Substitutions in a minibinder against alanine racemase

The target is alanine racemase from Gammaproteobacteria.

Target sequence: MTHTLTINLSKIAANWQALNRFVSAPVDCGAVVKADAYSLGMAEVLPALYLAGCRTFYVANLGEALDARGILSDVCGSYSDVAIVVLGGCAPGEERRFIDYRLVPVLVSTAMLERWCTVNGGEHNVLGSILKLNTGMGRLGLEPAEFERVVQDPAYLARADVRMLMSHLACADEPEHSLNAEQLQRFRRALDVSSERYRPLTASLANSAGVCLGGDYHFNAVRPGLGLYTSFAQADACGLGLETAVELHLPVVQVRNLPAGESVGYGATYRAERDARLAVVAGGYADGLFRALSNRAHCWVCAPSGAGGWRVPVVGRISMDTTIVDISAVPEGVVAEGSRIEFIGEHVPLDDLAASAQTINYEILTSLGVRYKRHYIRANPS

Starting binder sequence: GEEEERARRERVARLVEDLESGSVRFKERFINFLGKEMEAAGVSEEERQEIKERIKRQVERER

All structures and binding outcomes here are a model's predictions about the interface, not measurements.

Design 1. Phe26Val/Arg29Met alters the binder's second helix, where Phe26 rests against target Tyr101, and Arg29 forms a salt bridge with target Asp67 while lying along Gly70 and Ile71. Predicted affinity decreases relative to the starting design. Val26 makes no lasting contact and Met29 keeps only Gly70. Binder Arg25 pairs with Asp67 instead, which apparently does not make up for the lost contacts.

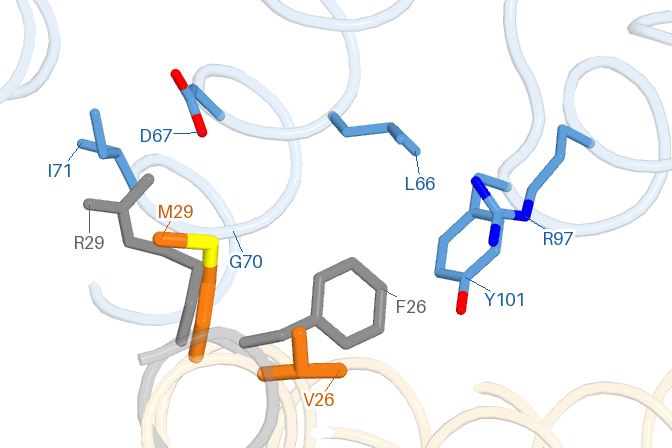
Phe26Val/Arg29Met, with old side chains in gray, new ones in orange, and target residues including Asp67, Gly70 and Tyr101 in blue. The close-ups each come from a single predicted structure, whose polar contacts are dashed; the text follows the consensus of the predictions, so the two can differ.

Design 2. Phe26Arg/Phe30Tyr replaces two binder rings that touch target Tyr101, with Phe30 also meeting target Leu66, Arg69 and Gly70. The design underperforms the start in silico by a wide margin and cannot be placed reliably on the target. A new charge or an added hydroxyl may be hard to bury in this partly nonpolar patch.

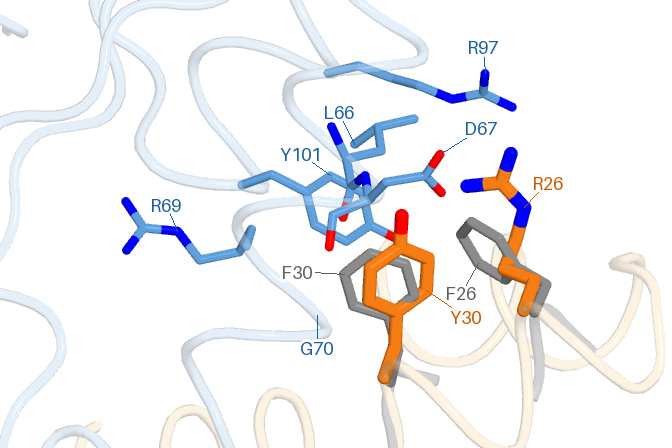
Phe26Arg/Phe30Tyr near target Leu66, Arg69, Gly70 and Tyr101.

Design 3. Arg11Glu/Phe30Tyr pairs the same tyrosine with a charge reversal in the first helix. Binder Arg11 hydrogen-bonds to the backbone of target Asp100 and lies against both Asp100 and Arg102. Predicted affinity decreases sharply, and no dependable pose emerges. Glutamate could complement Arg102, but it cannot donate that hydrogen bond and may repel Asp100. Either substitution could be responsible.

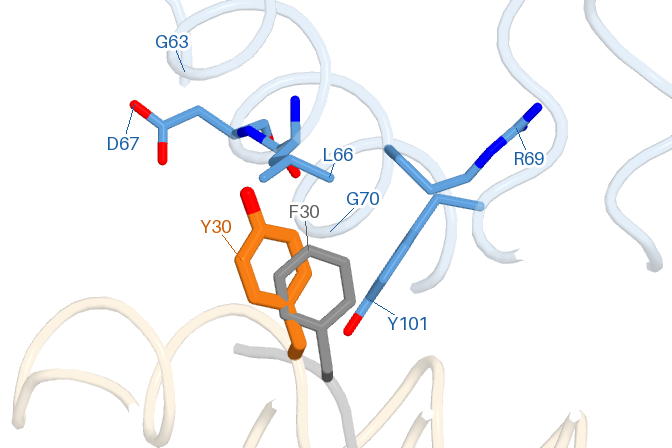
Phe30Tyr with target Leu66, Asp67, Arg69, Gly70 and Tyr101.

Design 4. Glu4Ser/Phe33Met changes a binder glutamate that grazes target His124 and a ring that sits against target Arg69, Tyr79 and Tyr101. Predicted affinity is essentially unchanged, and the starting design is retained. Ser4 has no stable partner, while Met33 meets target Ser73 and Tyr79. Flexible methionine may find enough alternative packing to compensate, although several other contacts also rearrange.

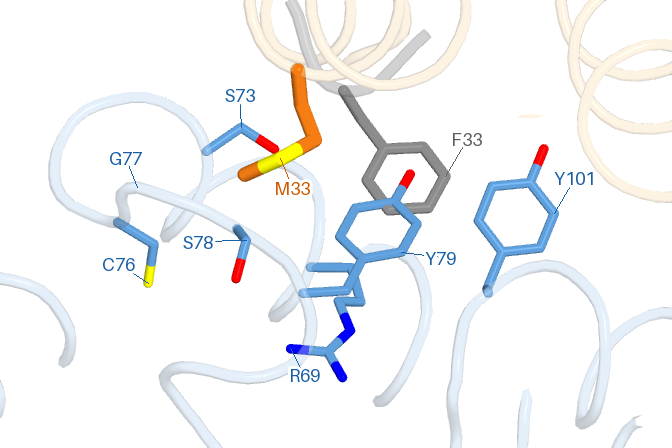
Phe33Met among target Arg69, Ser73, Tyr79 and Tyr101.

Design 5. Arg11Glu/Phe26Ile changes the binder residues facing target Asp100 and Arg102 on one side and Tyr101 on the other. The pair is expected to hurt binding severely. With no reliable pose, the cause is uncertain. Glu11 has now appeared in two poor designs, but the loss of the Phe26 ring could also contribute.

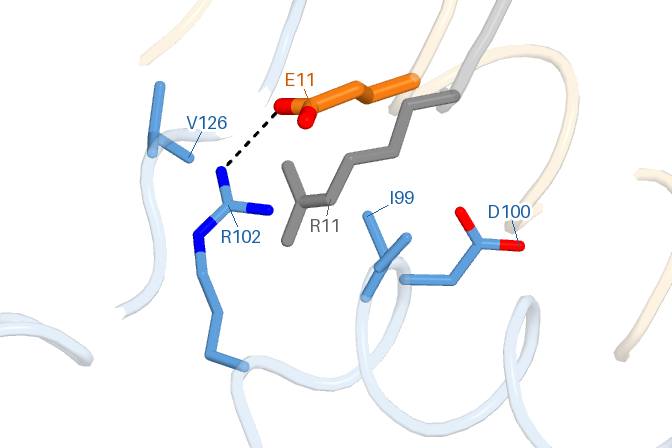
Arg11Glu beside target Ile99, Asp100 and Arg102.

Design 6. Arg11Val/Arg29Ser shortens two binder arginines, one bonded to the backbone of target Asp100 and the other paired with target Asp67. A large decrease in predicted affinity follows. Val11 still touches Asp100 and Ser29 touches target Gly70, but the hydrogen bond and salt bridge are gone. Their loss probably outweighs a new hydrogen bond from binder Ser23 to target Arg97.

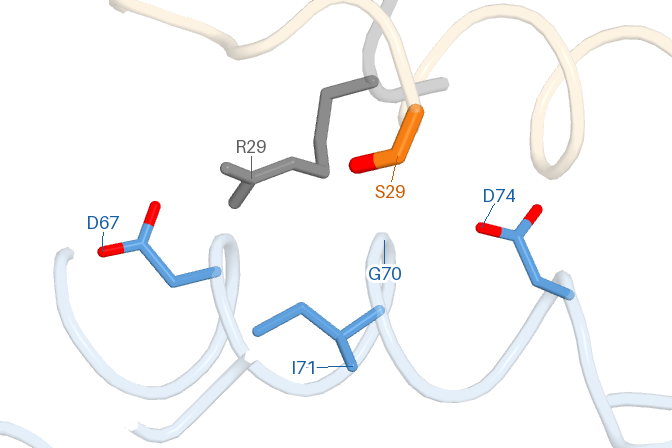
Arg29Ser with target Asp67, Gly70, Ile71 and Asp74.

Design 7. Arg11Lys/Phe33Val keeps a positive charge beside target Asp100 and shrinks the side chain that meets target Arg69, Tyr79 and Tyr101. In silico, this design greatly underperforms the start and has no trustworthy pose. Lysine may not reproduce arginine's hydrogen-bonding geometry, or valine may be too short to fill the space left by the ring.

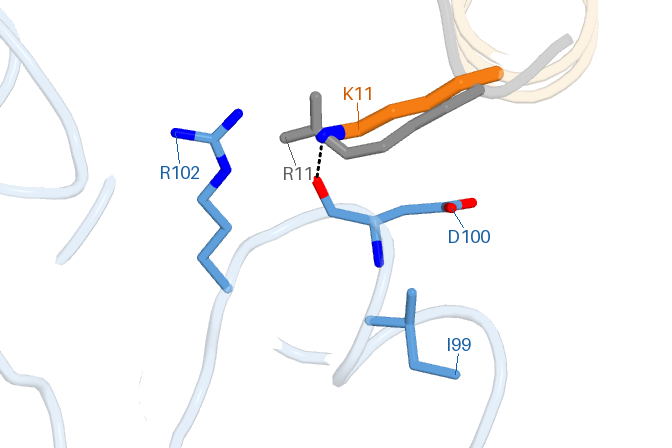
Arg11Lys next to target Ile99, Asp100 and Arg102.

Design 8. Phe30Asn puts a small amide in place of the binder ring that contacts target Leu66, Arg69, Gly70 and Tyr101. Predicted affinity increases, making this the best design so far. Asn30 only brushes Leu66, Gly70 and Tyr101, while binder Phe26 gains contact with Leu66. The smaller residue plausibly lets the neighboring ring settle better, which would also fit the poor results of both designs carrying the bulkier Tyr30.

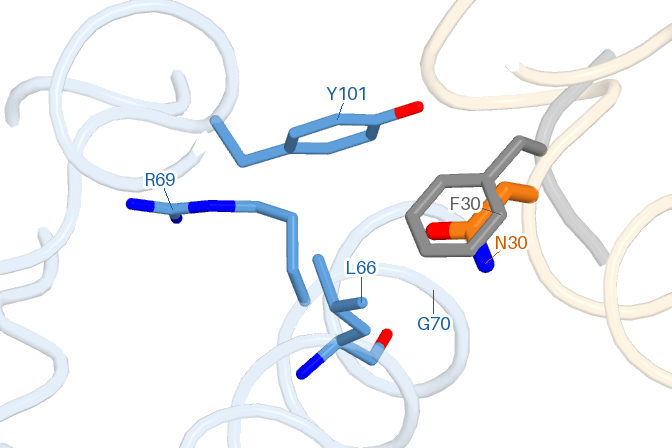
Phe30Asn facing target Leu66, Arg69, Gly70 and Tyr101.

Design 9. Arg14Ala/Leu15Arg is made with Asn30 in place. Binder Arg14 forms a salt bridge with target Asp100 and touches Arg96, while binder Leu15 lies against target Asp100 and Tyr101. Predicted affinity decreases steeply against design 8, leaving no credible pose. Possible causes are the missing salt bridge and a charge placed where leucine supplies nonpolar packing.

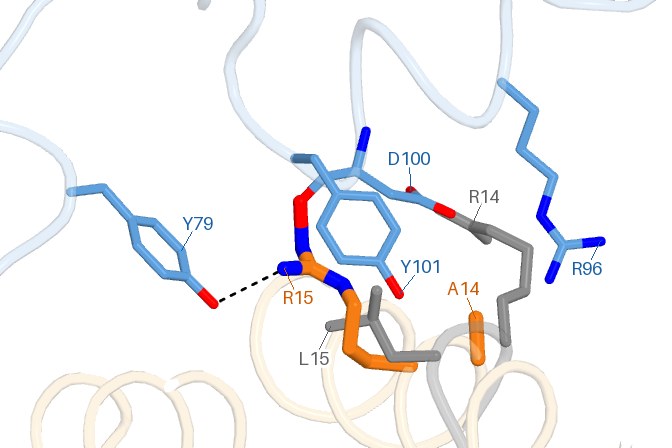
Arg14Ala/Leu15Arg near target Arg96, Asp100 and Tyr101.

Design 10. Arg29Ser/Lys36Arg changes the binder arginine paired with target Asp67 and the lysine that hydrogen-bonds to the backbone of target Cys76. The result underperforms design 8 heavily in silico, and its placement is uncertain. Every design lacking Arg29 has fared worse, which points toward that loss, though none isolates it.

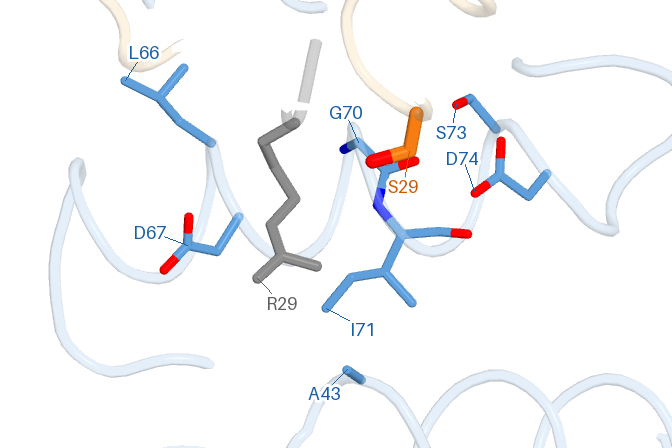
Arg29Ser laid onto the earlier design's pose, with target Asp67, Gly70 and Ile71.

Design 11. Gly1Ser/Arg8Leu alters the binder's N-terminus and first helix at positions with no persistent target contact. Together the substitutions are expected to help binding, and both are carried forward with Asn30. Ser1 remains free of the target, and Leu8 only skims target Arg102. Removing a positive charge near that arginine may ease repulsion, but the contacts do not clearly explain the gain.

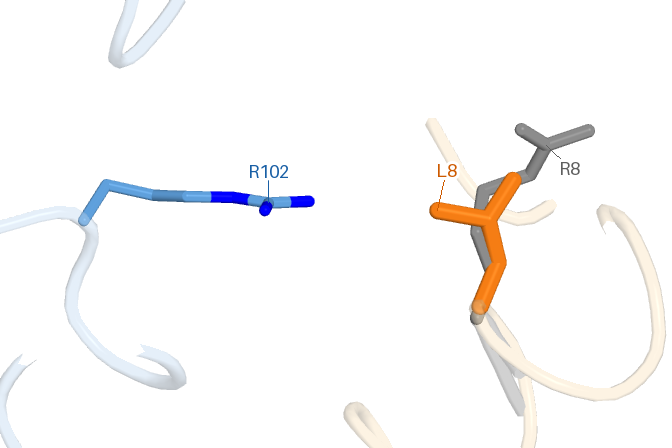
Arg8Leu beside target Arg102.

Design 12. Phe33Leu exchanges the binder ring lying against target Arg69 and Tyr101 for a branched aliphatic side chain. Compared with design 11, predicted affinity decreases greatly. Leu33 meets target Ser73, Ser78 and Tyr79 instead, the binder shifts, and its Phe26 leaves target Leu66 and Tyr101. The flat ring seems to hold the helix in position in a way leucine cannot. The more flexible methionine is tolerated in design 4, though in a different background.

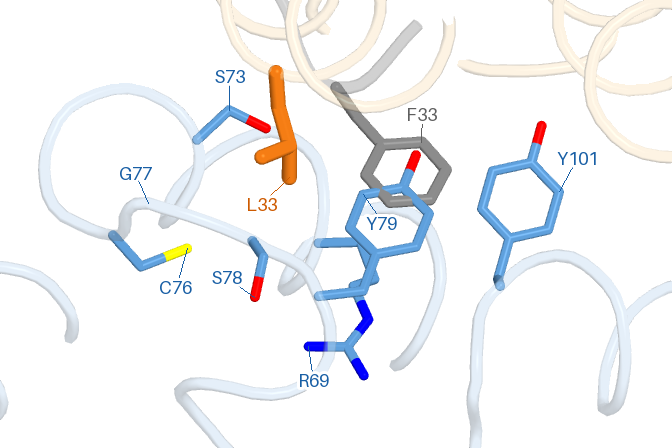
Phe33Leu among target Arg69, Ser73, Ser78, Tyr79 and Tyr101.

Design 13. Lys36Leu replaces the binder lysine that touches target Ser73 and bonds to the backbone of Cys76. The substitution is expected neither to help nor to hurt, and it is not kept. Leu36 rests on target Ser73 and Gly77, so nonpolar contact may offset the missing hydrogen bond.

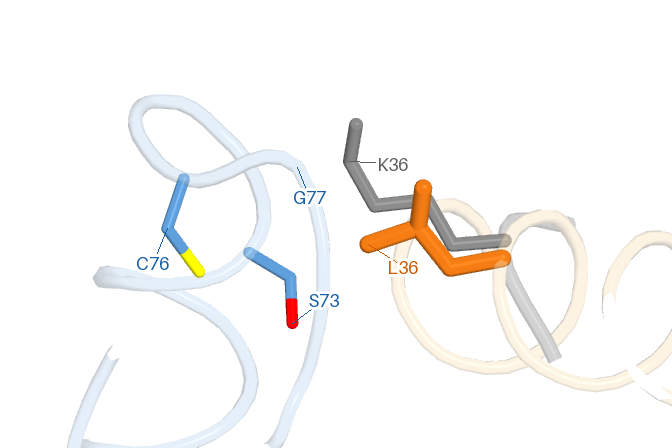
Lys36Leu with target Ser73, Cys76 and Gly77.

Design 14. Leu8Met/Asn30Gln lengthens two lightly engaged binder residues, Leu8 near target Arg102 and Asn30 near target Leu66, Arg69, Gly70 and Tyr101. The design underperforms the best design so far in silico. Met8 has no lasting contact, Gln30 presses on Gly70, and the pose moves, drawing binder Phe26 off Leu66 and Tyr101. This fits limited room at position 30, although Met8 may share the blame.

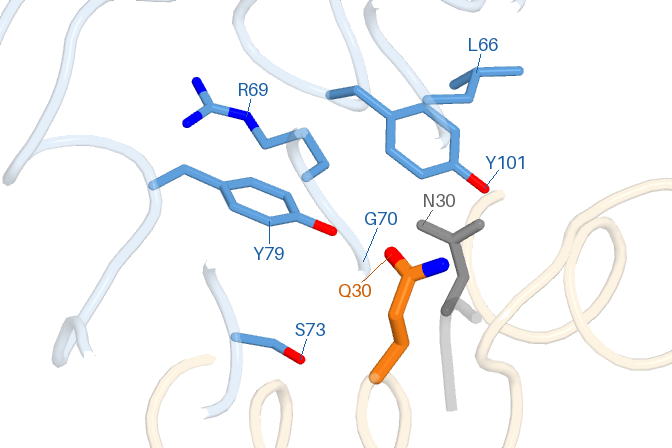
Asn30Gln near target Leu66, Arg69, Gly70 and Tyr101.

Design 15. Leu19Val/Lys36Ile changes binder Leu19, which contacts target Tyr101, and Lys36, which engages target Ser73 and Cys76. Predicted affinity decreases to far below that of design 11, with no reliable pose. Valine may fall short of Tyr101, and both new residues are beta-branched, which tends to destabilize helices. Since leucine is tolerated at position 36, loss of the lysine's charge is an unlikely explanation alone.

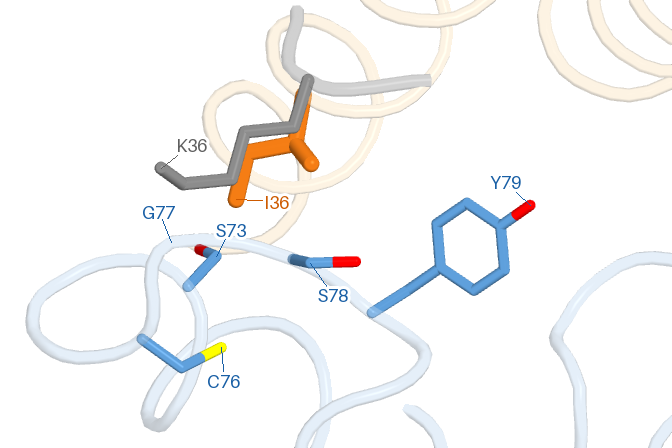
Lys36Ile beside target Ser73, Cys76, Gly77 and Tyr79.

Design 16. Ala13Asp/Val24Pro alters one position in each binder helix, neither in sustained contact with the target. This design outperforms design 11 in silico, and both substitutions are kept. Neither new residue engages the target, so direct contacts do not account for the gain. Proline near the start of the second helix may steady the fold, and aspartate may suit an exposed site, but their effects cannot be separated.

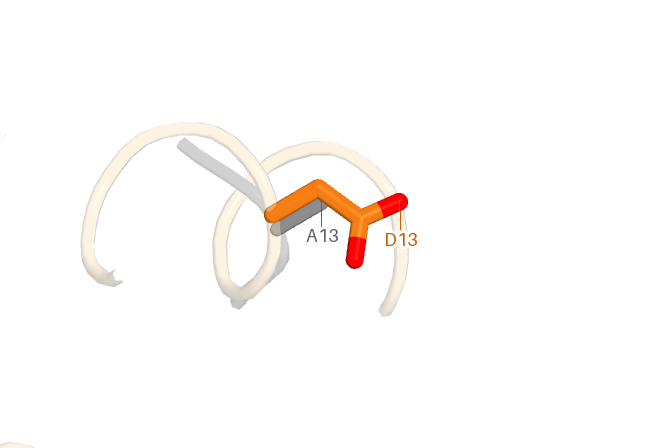
Ala13Asp, with no target residue close enough to be drawn.

Design 16 is the best overall. It carries Gly1Ser/Arg8Leu/Ala13Asp/Val24Pro/Phe30Asn, has a confidently modelled interface, and far outperforms the starting design in silico.

Final binder sequence: SEEEERALRERVDRLVEDLESGSPRFKERNINFLGKEMEAAGVSEEERQEIKERIKRQVERER

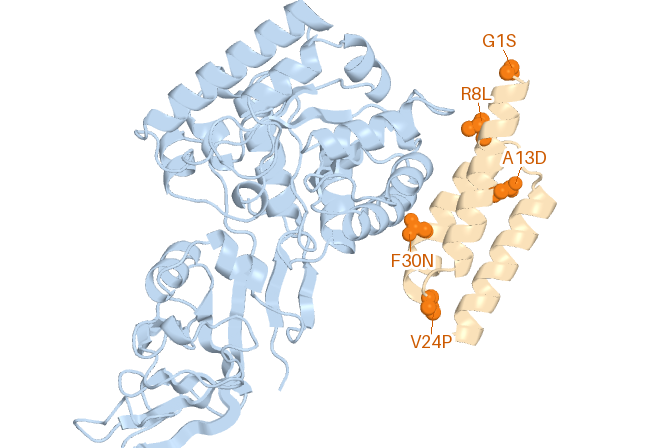
The final complex, with the target in pale blue, the binder in pale orange, and side chains that differ from the start as orange spheres.

The predictions favor a binder that surrounds target Tyr101 with nonpolar side chains and complements the charges nearby. On the binder's first helix, this means leucines at 15 and 19 against Tyr101, arginines at 11 and 14 for the backbone and carboxylate of target Asp100, and Asp18 for target Arg97 and Tyr101. On the second helix, it means phenylalanines at 26 and 33, reaching from Tyr101 to target Leu66 and Arg69 respectively, and arginines at 25 and 29 for target Asp67. Binder Asn32, Lys36 and Glu37 engage the target stretch from Ser73 to Tyr79, with leucine an acceptable alternative at 36.

Single substitutions give the clearest support for keeping the ring at binder position 33 and using a small residue such as asparagine at 30. Most other preferences rest on paired substitutions or modelled contacts alone. The predictions disfavor bulk at 30, branched aliphatic residues at 33, and designs that replace Arg11, Arg14, Arg29 or the nonpolar residues at 15, 19 and 26. Apart from Asn30, the favored changes lie at the edge of the interface or away from it, leaving these central side chains intact.